A surface built mostly from β-strands is an awkward thing to grip. Much of its backbone is already hydrogen bonded to itself, and where the side chains are short or branched, a binder has to fit closely to gain much from covering them. That was the problem posed by a site on the probable glycine cleavage system H protein from Candidatus Verstraetearchaeota. The binder was a 117-residue nanobody.

Target sequence: MSDFIDVAGNLVKKDLKYAKTHEWIDLSTTPSKVGISDFAQRSLHDVVYADLPKVGQAVKRGLALCTLESIKAVAEVYSPVDGIVVEVNSELESKPELVNKDPYGSGWLVKLQVTGGTEGLLAAEEYSDLVRKQL

Starting nanobody: EVQLVESGGGLVQPGGSLTLSCAASGFTFSEAYMAWYRQAPGKKRELVAFISDNGITYYMDSVKGRFTISRDNAKNSVYLQMNSLRAEDTAVYYCAAYDLSTGETSWGQGTLVTVSS

Backbone model:
């Protein structure tokens, strides 16, 4: 819990950067992991399928990265930065519920080699304020 | 229309070196991301090395320290210098170009690299 900000039961991990569309990126490592926030996975409900991109695919900040399908909805996940996909979480092929159970850990979606587009990312405190406004 | 033409493949002994070249046309090369992929028989195609328009590079773990990707925007060409070659490097090598704005990838026809004693 010391690694998290608690926003009415929605956890925000402190050491990550966030997009306004609820994606996180861990810039402390290269390649950088990307996933969706606890707030996003709660809103989406049980994920049953992840349509992940191909390794080697170029991505641009704000354009589609992948699609998550849940029991309630289909959600587009947008890339938080410019980069290239260097790894996908193959465990999500058989265990898509990891996105719900461990969104900041084993529920990661892709790893990117970042090439740019980091200027608009939110720190955890800024993202927490955005989550509060949406409650 | 995009064209990517690889060259430089061949038969080489373990420990040897090859330089692959890819000549590109039909797009603004200086703004494109460029990559090398390889595919061994019965295996999935895998990303070997990548270079962005401003020179940021990536290498798969098994080739780090042995392979070097570079680009020459004046010649519209990307290169892969392959040193200390191993049997597991045997594959068809493909040049790829990325349109970052659409996410579309263009491919060359491939050049065969065989590492055998």
């Amino acid at each position: 819990m010391s690694d998290f900000i608690d926003v009415a039961g929605n956890l925000v991990k402190k050491d990550l950067k966030y997009a306004k569309t609820h994606e996180w990126i861990d810039l402390s490592t290269t390649p950088s992991k990307v996933g969706i926030s606890d707030f996003a996975q709660r809103s989406l409900h049980d994920v049953v399928y992840a349509d992940l991109p191909k390794v080697g695919q170029a991505v641009k900040r704000g354009l589609a990265l992948c699609t998550l399908e849940s029991i309630k909805a289909v959600a587009e996940v947008y890339s938080p930065v410019d980069g290239i996909v260097v790894e996908v979480n193959s465990e999500l092929e058989s265990k898509p519920e990891l996105v719900n159970k461990d969104p900041y850990g084993s529920g990661w979606l892709v790893k990117l080699q970042v090439t740019g587009g980091t200027e608009g990312l939110l720190a955890a405190e800024e993202y927490s304020d955005l989550v509060r406004k949406q409650l | 229309e995009v064209q990517l033409v690889e060259s430089g493949g061949g038969l080489v002994q373990p420990g040897g070196s090859l330089t692959l070249s890819c000549a590109a046309s039909g797009f603004t090369f200086s703004e494109a991301y460029m990559a090398w992929y390889r595919q061994a028989p019965g295996k999935k195609r895998e990303l070997v090395a990548f270079i962005s328009d401003n020179g940021i590079t990536y290498y798969m773990d098994s080739v780090k320290g042995r392979f070097t990707i570079s680009r020459d925007n004046a010649k519209n060409s990307v290169y892969l210098q392959m040193n200390s070659l191993r049997a597991e490097d045997t594959a068809v090598y493909y040049c790829a170009a990325y349109d970052l704005s659409t996410g579309e990838t263009s491919w060359g026809q491939g050049t065969l690299v065989t590492v055998s004693s």

Binding was never measured here: every structure and every outcome came from computation. A script chose the replacements, and each trial was built on and compared with the current lead, the best design up to that point. Residues are numbered sequentially along each chain, not by an antibody scheme.

Trial 1 made the replacement Y33L in CDR1, the nanobody's first binding loop, and predicted binding was reduced. Leucine kept some hydrophobic bulk but gave up tyrosine's flat ring and hydroxyl. Neither the starting design nor the variant could be placed reliably on the target, so no particular contact explained the loss.

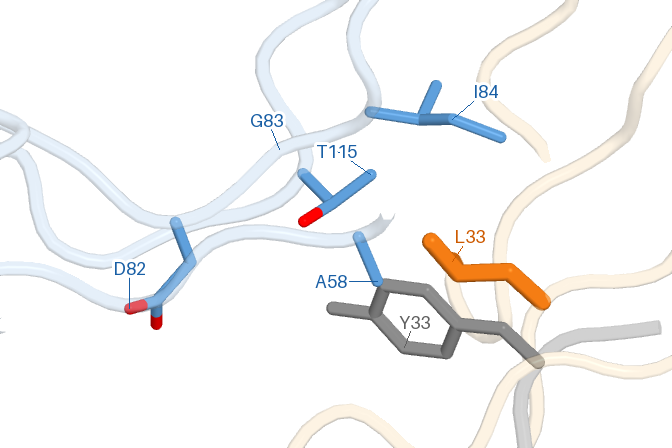
Y33L near target A58, I84 and T115, with the old side chain in gray, the new one in orange and the target's residues in blue. Throughout, dashed lines are the polar contacts of just the one model drawn; only those that persist from model to model count as bonds in the text.

F50L, in CDR2, also reduced predicted binding in trial 2. A broad aromatic ring became a smaller, branched side chain. The docking was uncertain before and after, so the result only hinted that hydrophobicity alone was not enough at this position.

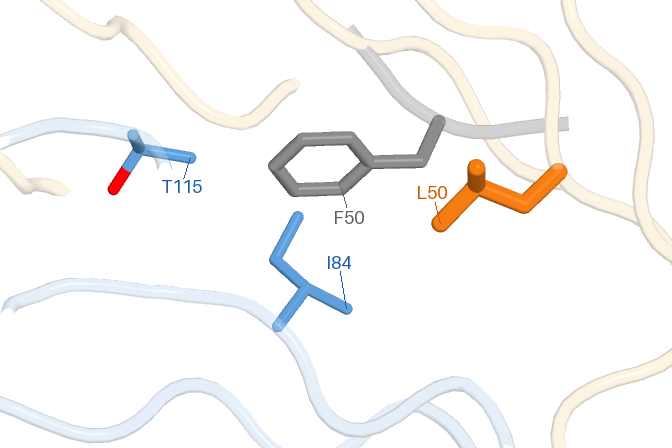
F50L beside target I84 and T115.

In trial 3, Y58A reduced predicted binding. It cut a CDR2 tyrosine back to a methyl group, removing most of the surface that the side chain could offer. With no dependable model of either complex, what that surface had covered was unclear.

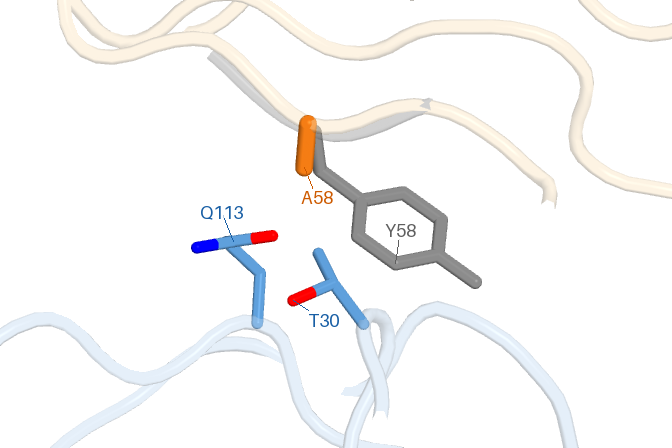
Y58A with target T30 and Q113, the old binder laid onto the new pose.

Trial 4 moved to CDR3 with L100E, and predicted binding was again reduced. Glutamate is much more costly to take out of water than leucine, but neither design had a settled position that could show whether this mattered.

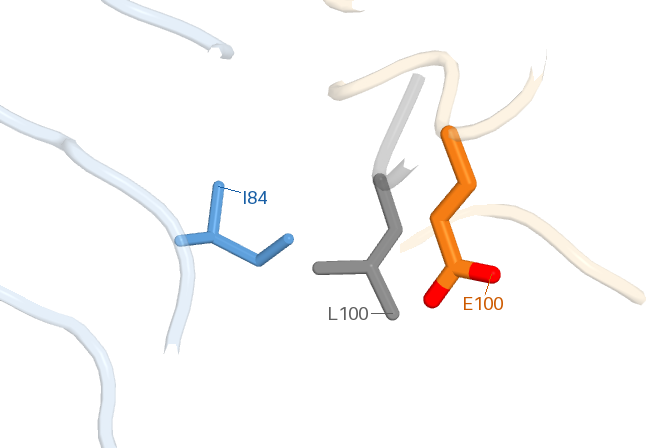
L100E with target I84, the old binder overlaid on the new pose.

G103S, farther along CDR3, reduced predicted binding in trial 5. Serine added a small polar group and restricted the backbone more than glycine did. The placement remained too doubtful to supply an explanation, and the starting design was still the current lead.

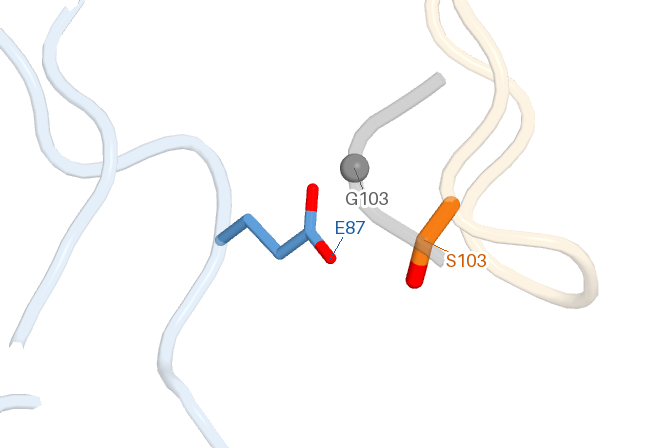
G103S with target E87, the old binder superimposed on the new pose.

Trial 6 made the CDR3 replacement Y98D, and predicted binding was improved. The nanobody now took up a well-defined position, with its D98 resting against target A58. Elsewhere in this model, binder Y33 lay against target A58 and T115, and binder F50 against target I84 and T115.

Alanine offers no charge for an aspartate to pair with, so the new contact did not explain the gain by itself. One plausible reading was that the shorter side chain let the surfaces meet where tyrosine had been in the way. The Y98D design became the current lead.

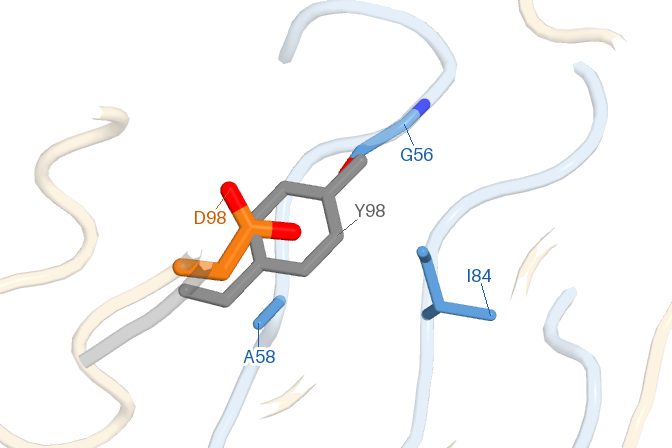
Y98D with target G56, A58 and I84.

With F50Q in trial 7, predicted binding was greatly reduced. The binder's F50 had been pressed against target I84 and T115, both branched residues with nonpolar surface for a ring to cover. The glutamine variant could no longer be docked with confidence. A flexible, polar amide was probably a poor substitute for that ring, as the smaller leucine had been earlier.

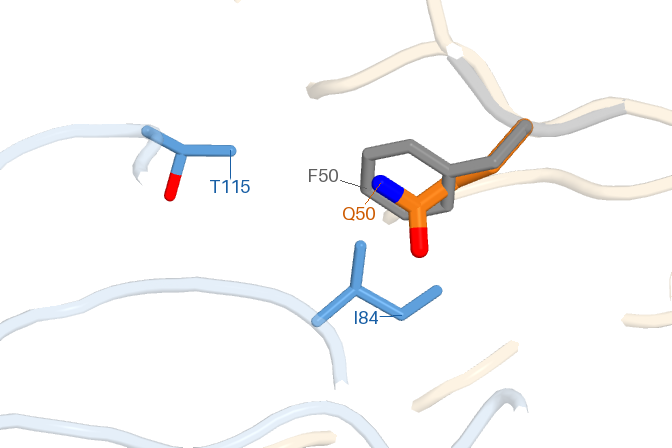
F50Q with target I84 and T115, the variant laid onto the earlier design's pose.

Trial 8, Y33F, sharply reduced predicted binding. In the current lead, binder Y33 sat against target A58 and T115 and made a hydrogen bond to T115. Phenylalanine kept the ring and lacked only the hydroxyl, yet the complex lost its defined arrangement. This suggested that the hydrogen bond helped fix the nanobody in place, and the earlier leucine could not have made that bond either.

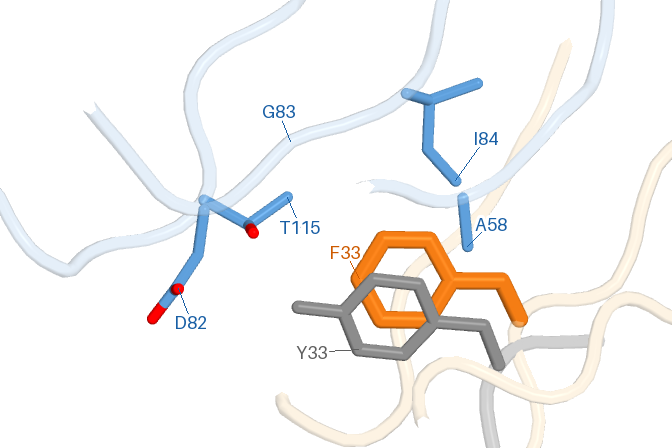
Y33F near target A58, D82, G83, I84 and T115.

I56V, in CDR2, left predicted binding essentially unchanged in trial 9. Isoleucine had leaned on target T115, and valine, one carbon smaller and branched in the same place, did likewise. The extra carbon seemed to add little. With no clear gain, the current lead kept I56.

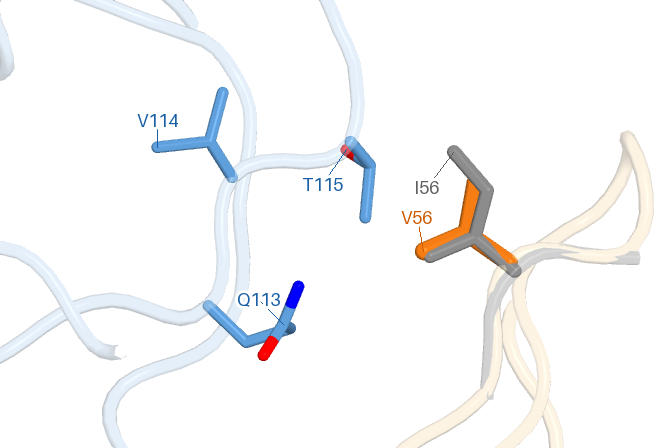
I56V beside target Q113, V114 and T115.

Trial 10 returned to CDR3 with G103L, and predicted binding was greatly improved. Glycine had only grazed target Q57 and A58, whereas leucine settled against A58. That alanine was now met by binder L103 as well as Y33 and D98.

The likely benefit was that a nonpolar side chain could reach the alanine's methyl group and shield it from water. Serine, tried in the starting design, was shorter and more polar, and so less suited to the job. G103L was carried forward together with Y98D.

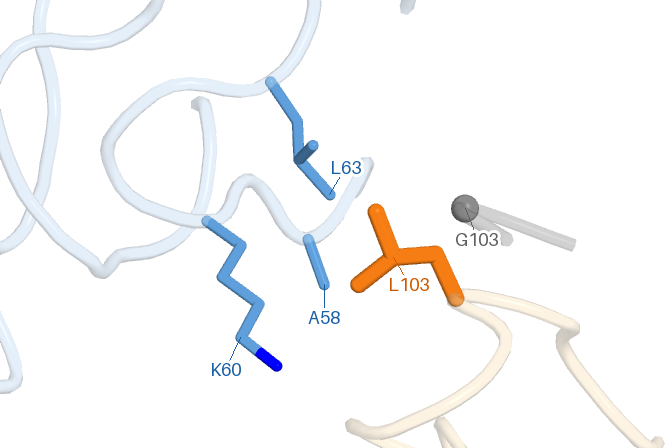
G103L with target A58, K60 and L63.

Y58L+L103Y, in trial 11, strongly reduced predicted binding. Binder Y58 had covered target V86 and Q113, while binder L103 lay against target A58. After the exchange there was no reliable docking. Leucine may have been too small at the first position, or tyrosine too bulky at the second, but the pair could not separate those possibilities.

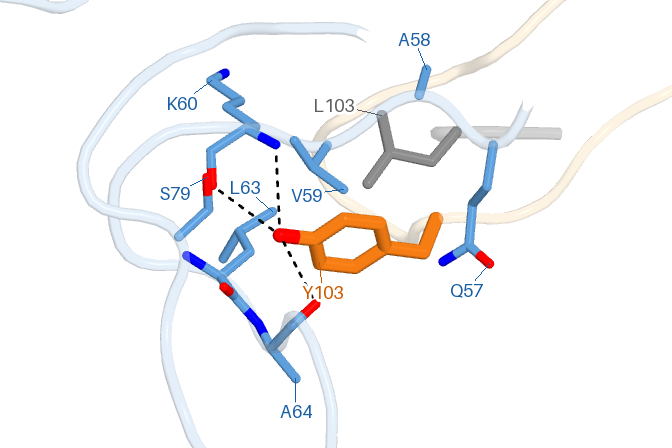
L103Y with target residues including Q57, A58, K60 and L63.

In trial 12, F50D left predicted binding much reduced. The ring that had covered target I84 and T115 gave way to a short, charged side chain, and the nanobody's placement became uncertain. Burying a carboxylate beside isoleucine would be expected to be costly. Leucine, glutamine and aspartate had now all fallen short of phenylalanine, pointing to a need for broad aromatic surface here.

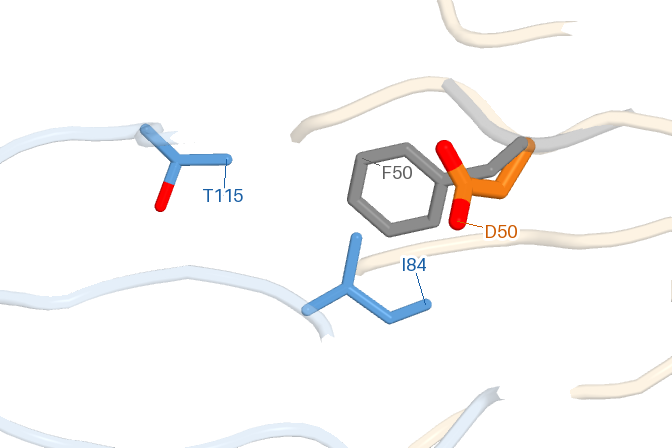
F50D with target I84 and T115, the variant overlaid on the earlier design's pose.

Trial 13 introduced I56F, and predicted binding was greatly reduced. In the current lead, binder I56 fitted against target Q113 and T115, but the phenylalanine variant had no trustworthy fit. Because valine had been tolerated, size and shape were the likelier problem: this spot seemed to accept a compact branched side chain more readily than a large rigid ring.

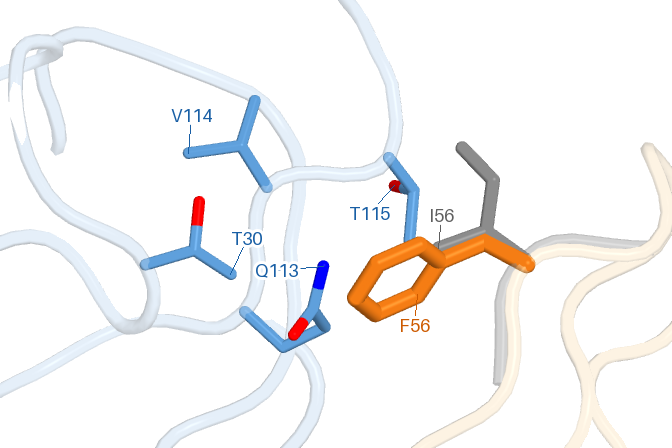
I56F with target T30, Q113, V114 and T115, the variant placed on the earlier design's pose.

The neighboring CDR2 replacements T57H+Y58N sharply reduced predicted binding in trial 14. Binder T57 had only brushed target Q113, while binder Y58 had rested on both V86 and Q113. The variant could not be positioned with any certainty. Trading the tyrosine ring for a small amide was the more obvious suspect, although the larger histidine could also have contributed.

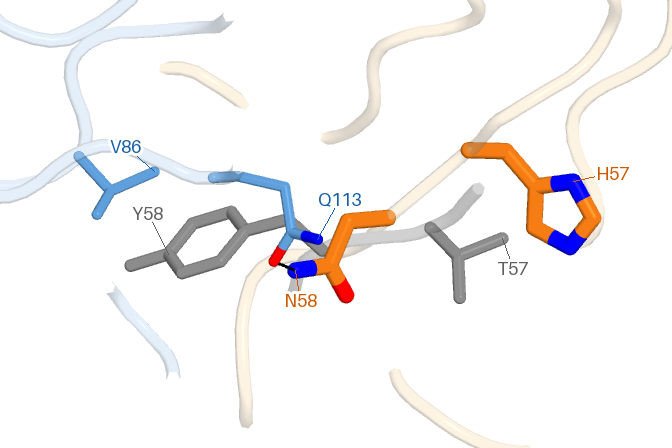
T57H+Y58N beside target V86 and Q113.

Trial 15 combined N54D+S101D, and predicted binding was improved. In CDR2, N54 had made glancing contact with target T115, and D54 had no consistent partner. In CDR3 the reverse happened: S101 had lacked a regular contact, and D101 just reached target K60.

An attraction between the new carboxylate and the positively charged lysine was a reasonable inference. The contact was slight, however, and neither replacement was tested alone, so the credit belonged to the pair. Both joined Y98D and G103L in the current lead.

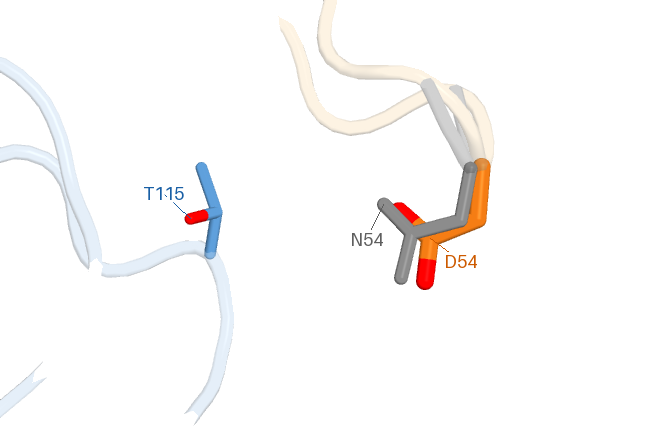
N54D near target T115.

With Y58M+D98L in trial 16, predicted binding was strongly reduced. Flexible methionine replaced the ring lying on target V86 and Q113, leucine replaced the aspartate against target A58, and the docking became unreliable. Both new side chains were hydrophobic, so simply offering nonpolar groups to this surface was evidently insufficient. Either replacement, or both, could have caused the loss.

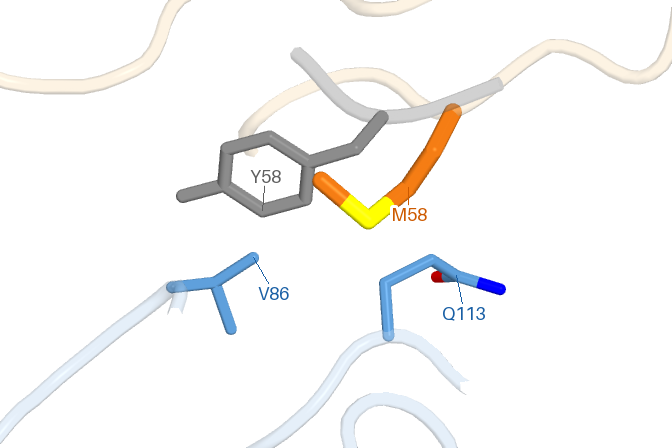
Y58M beside target V86 and Q113.

Trial 17, D98Y+D101R, greatly reduced predicted binding. It restored the original tyrosine where binder D98 had met target A58, and put a positive charge where binder D101 had skimmed target K60. As in the earlier designs carrying Y98, no convincing arrangement emerged. That was consistent with tyrosine obstructing the fit, though repulsion between arginine and lysine may have played a part.

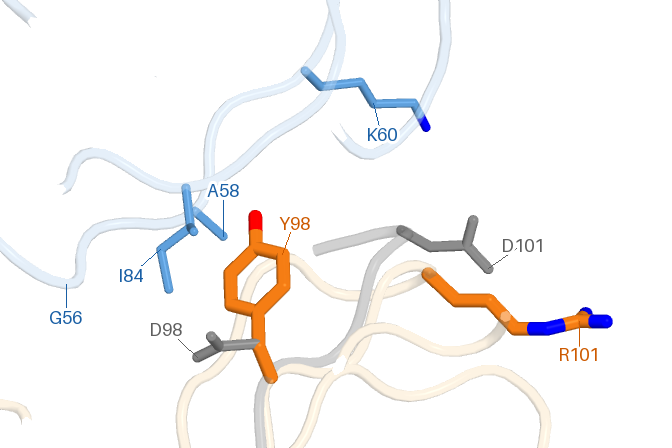
D98Y+D101R with target G56, A58, K60 and I84, the variant laid onto the earlier design's pose.

In trial 18, D101R+L103G left predicted binding much reduced. Binder D101 had lightly touched target K60, whereas R101 brushed target L63 instead. Binder L103 had lain against target A58 and K60, and glycine kept no lasting contact at all. The hydrogen bond from the nanobody's framework residue Y37 to the backbone of target G56 also disappeared, so the disturbance reached beyond the loop. Losing leucine probably mattered, given its effect alone in trial 10, but the share due to the charge reversal remained unknown.

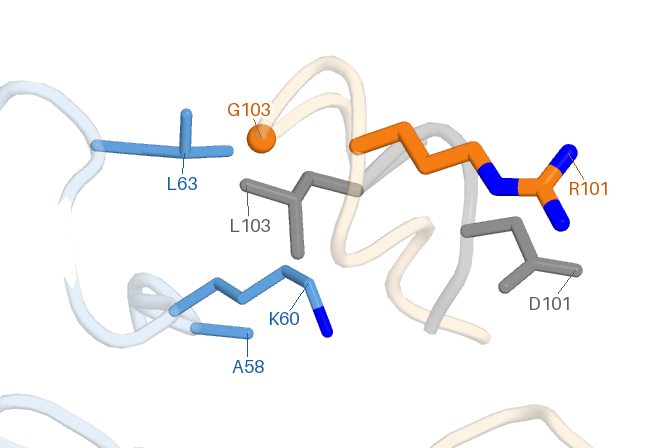
D101R+L103G with target A58, K60 and L63.

The best design overall was the one from trial 15, carrying N54D+Y98D+S101D+G103L. Its predicted binding was greatly improved over the start, and its interface was modelled with confidence.

Final nanobody: EVQLVESGGGLVQPGGSLTLSCAASGFTFSEAYMAWYRQAPGKKRELVAFISDDGITYYMDSVKGRFTISRDNAKNSVYLQMNSLRAEDTAVYYCAADDLDTLETSWGQGTLVTVSS

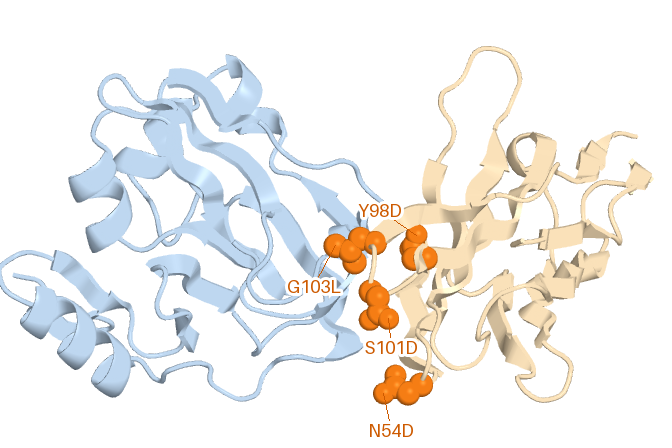
The whole final complex, with the target in pale blue, the binder in pale orange and the side chains that differ from the start as orange spheres.

The predictions favored a binder that fitted closely around two small target residues, A58 and T115. Binder Y33 spanned them, and appeared to need its hydroxyl for the hydrogen bond to T115. On that side, the preferred binder residues were an aromatic F50 over target I84 and T115, and a compact isoleucine or valine at position 56. Binder Y58 over target V86 and Q113 was also worth keeping, although most of the evidence came from paired replacements. Binder S52 against target T115, L47 against target V55 and Y37 bonded to the target's G56 backbone completed the interface, but were never varied.

Around target A58, the predictions favored a short aspartate at binder position 98 and a nonpolar leucine at 103, which also reached target K60. Aspartates at binder positions 54 and 101 were favored as a pair. The choices to avoid were removing the rings at binder positions 33, 50 and 58, dropping the Y33 hydroxyl, putting a bulky ring at 56 or 98, and leaving glycine or serine at 103. Leucine at 98, arginine at 101 and tyrosine at 103 were also suspect, though each was tried only alongside another replacement.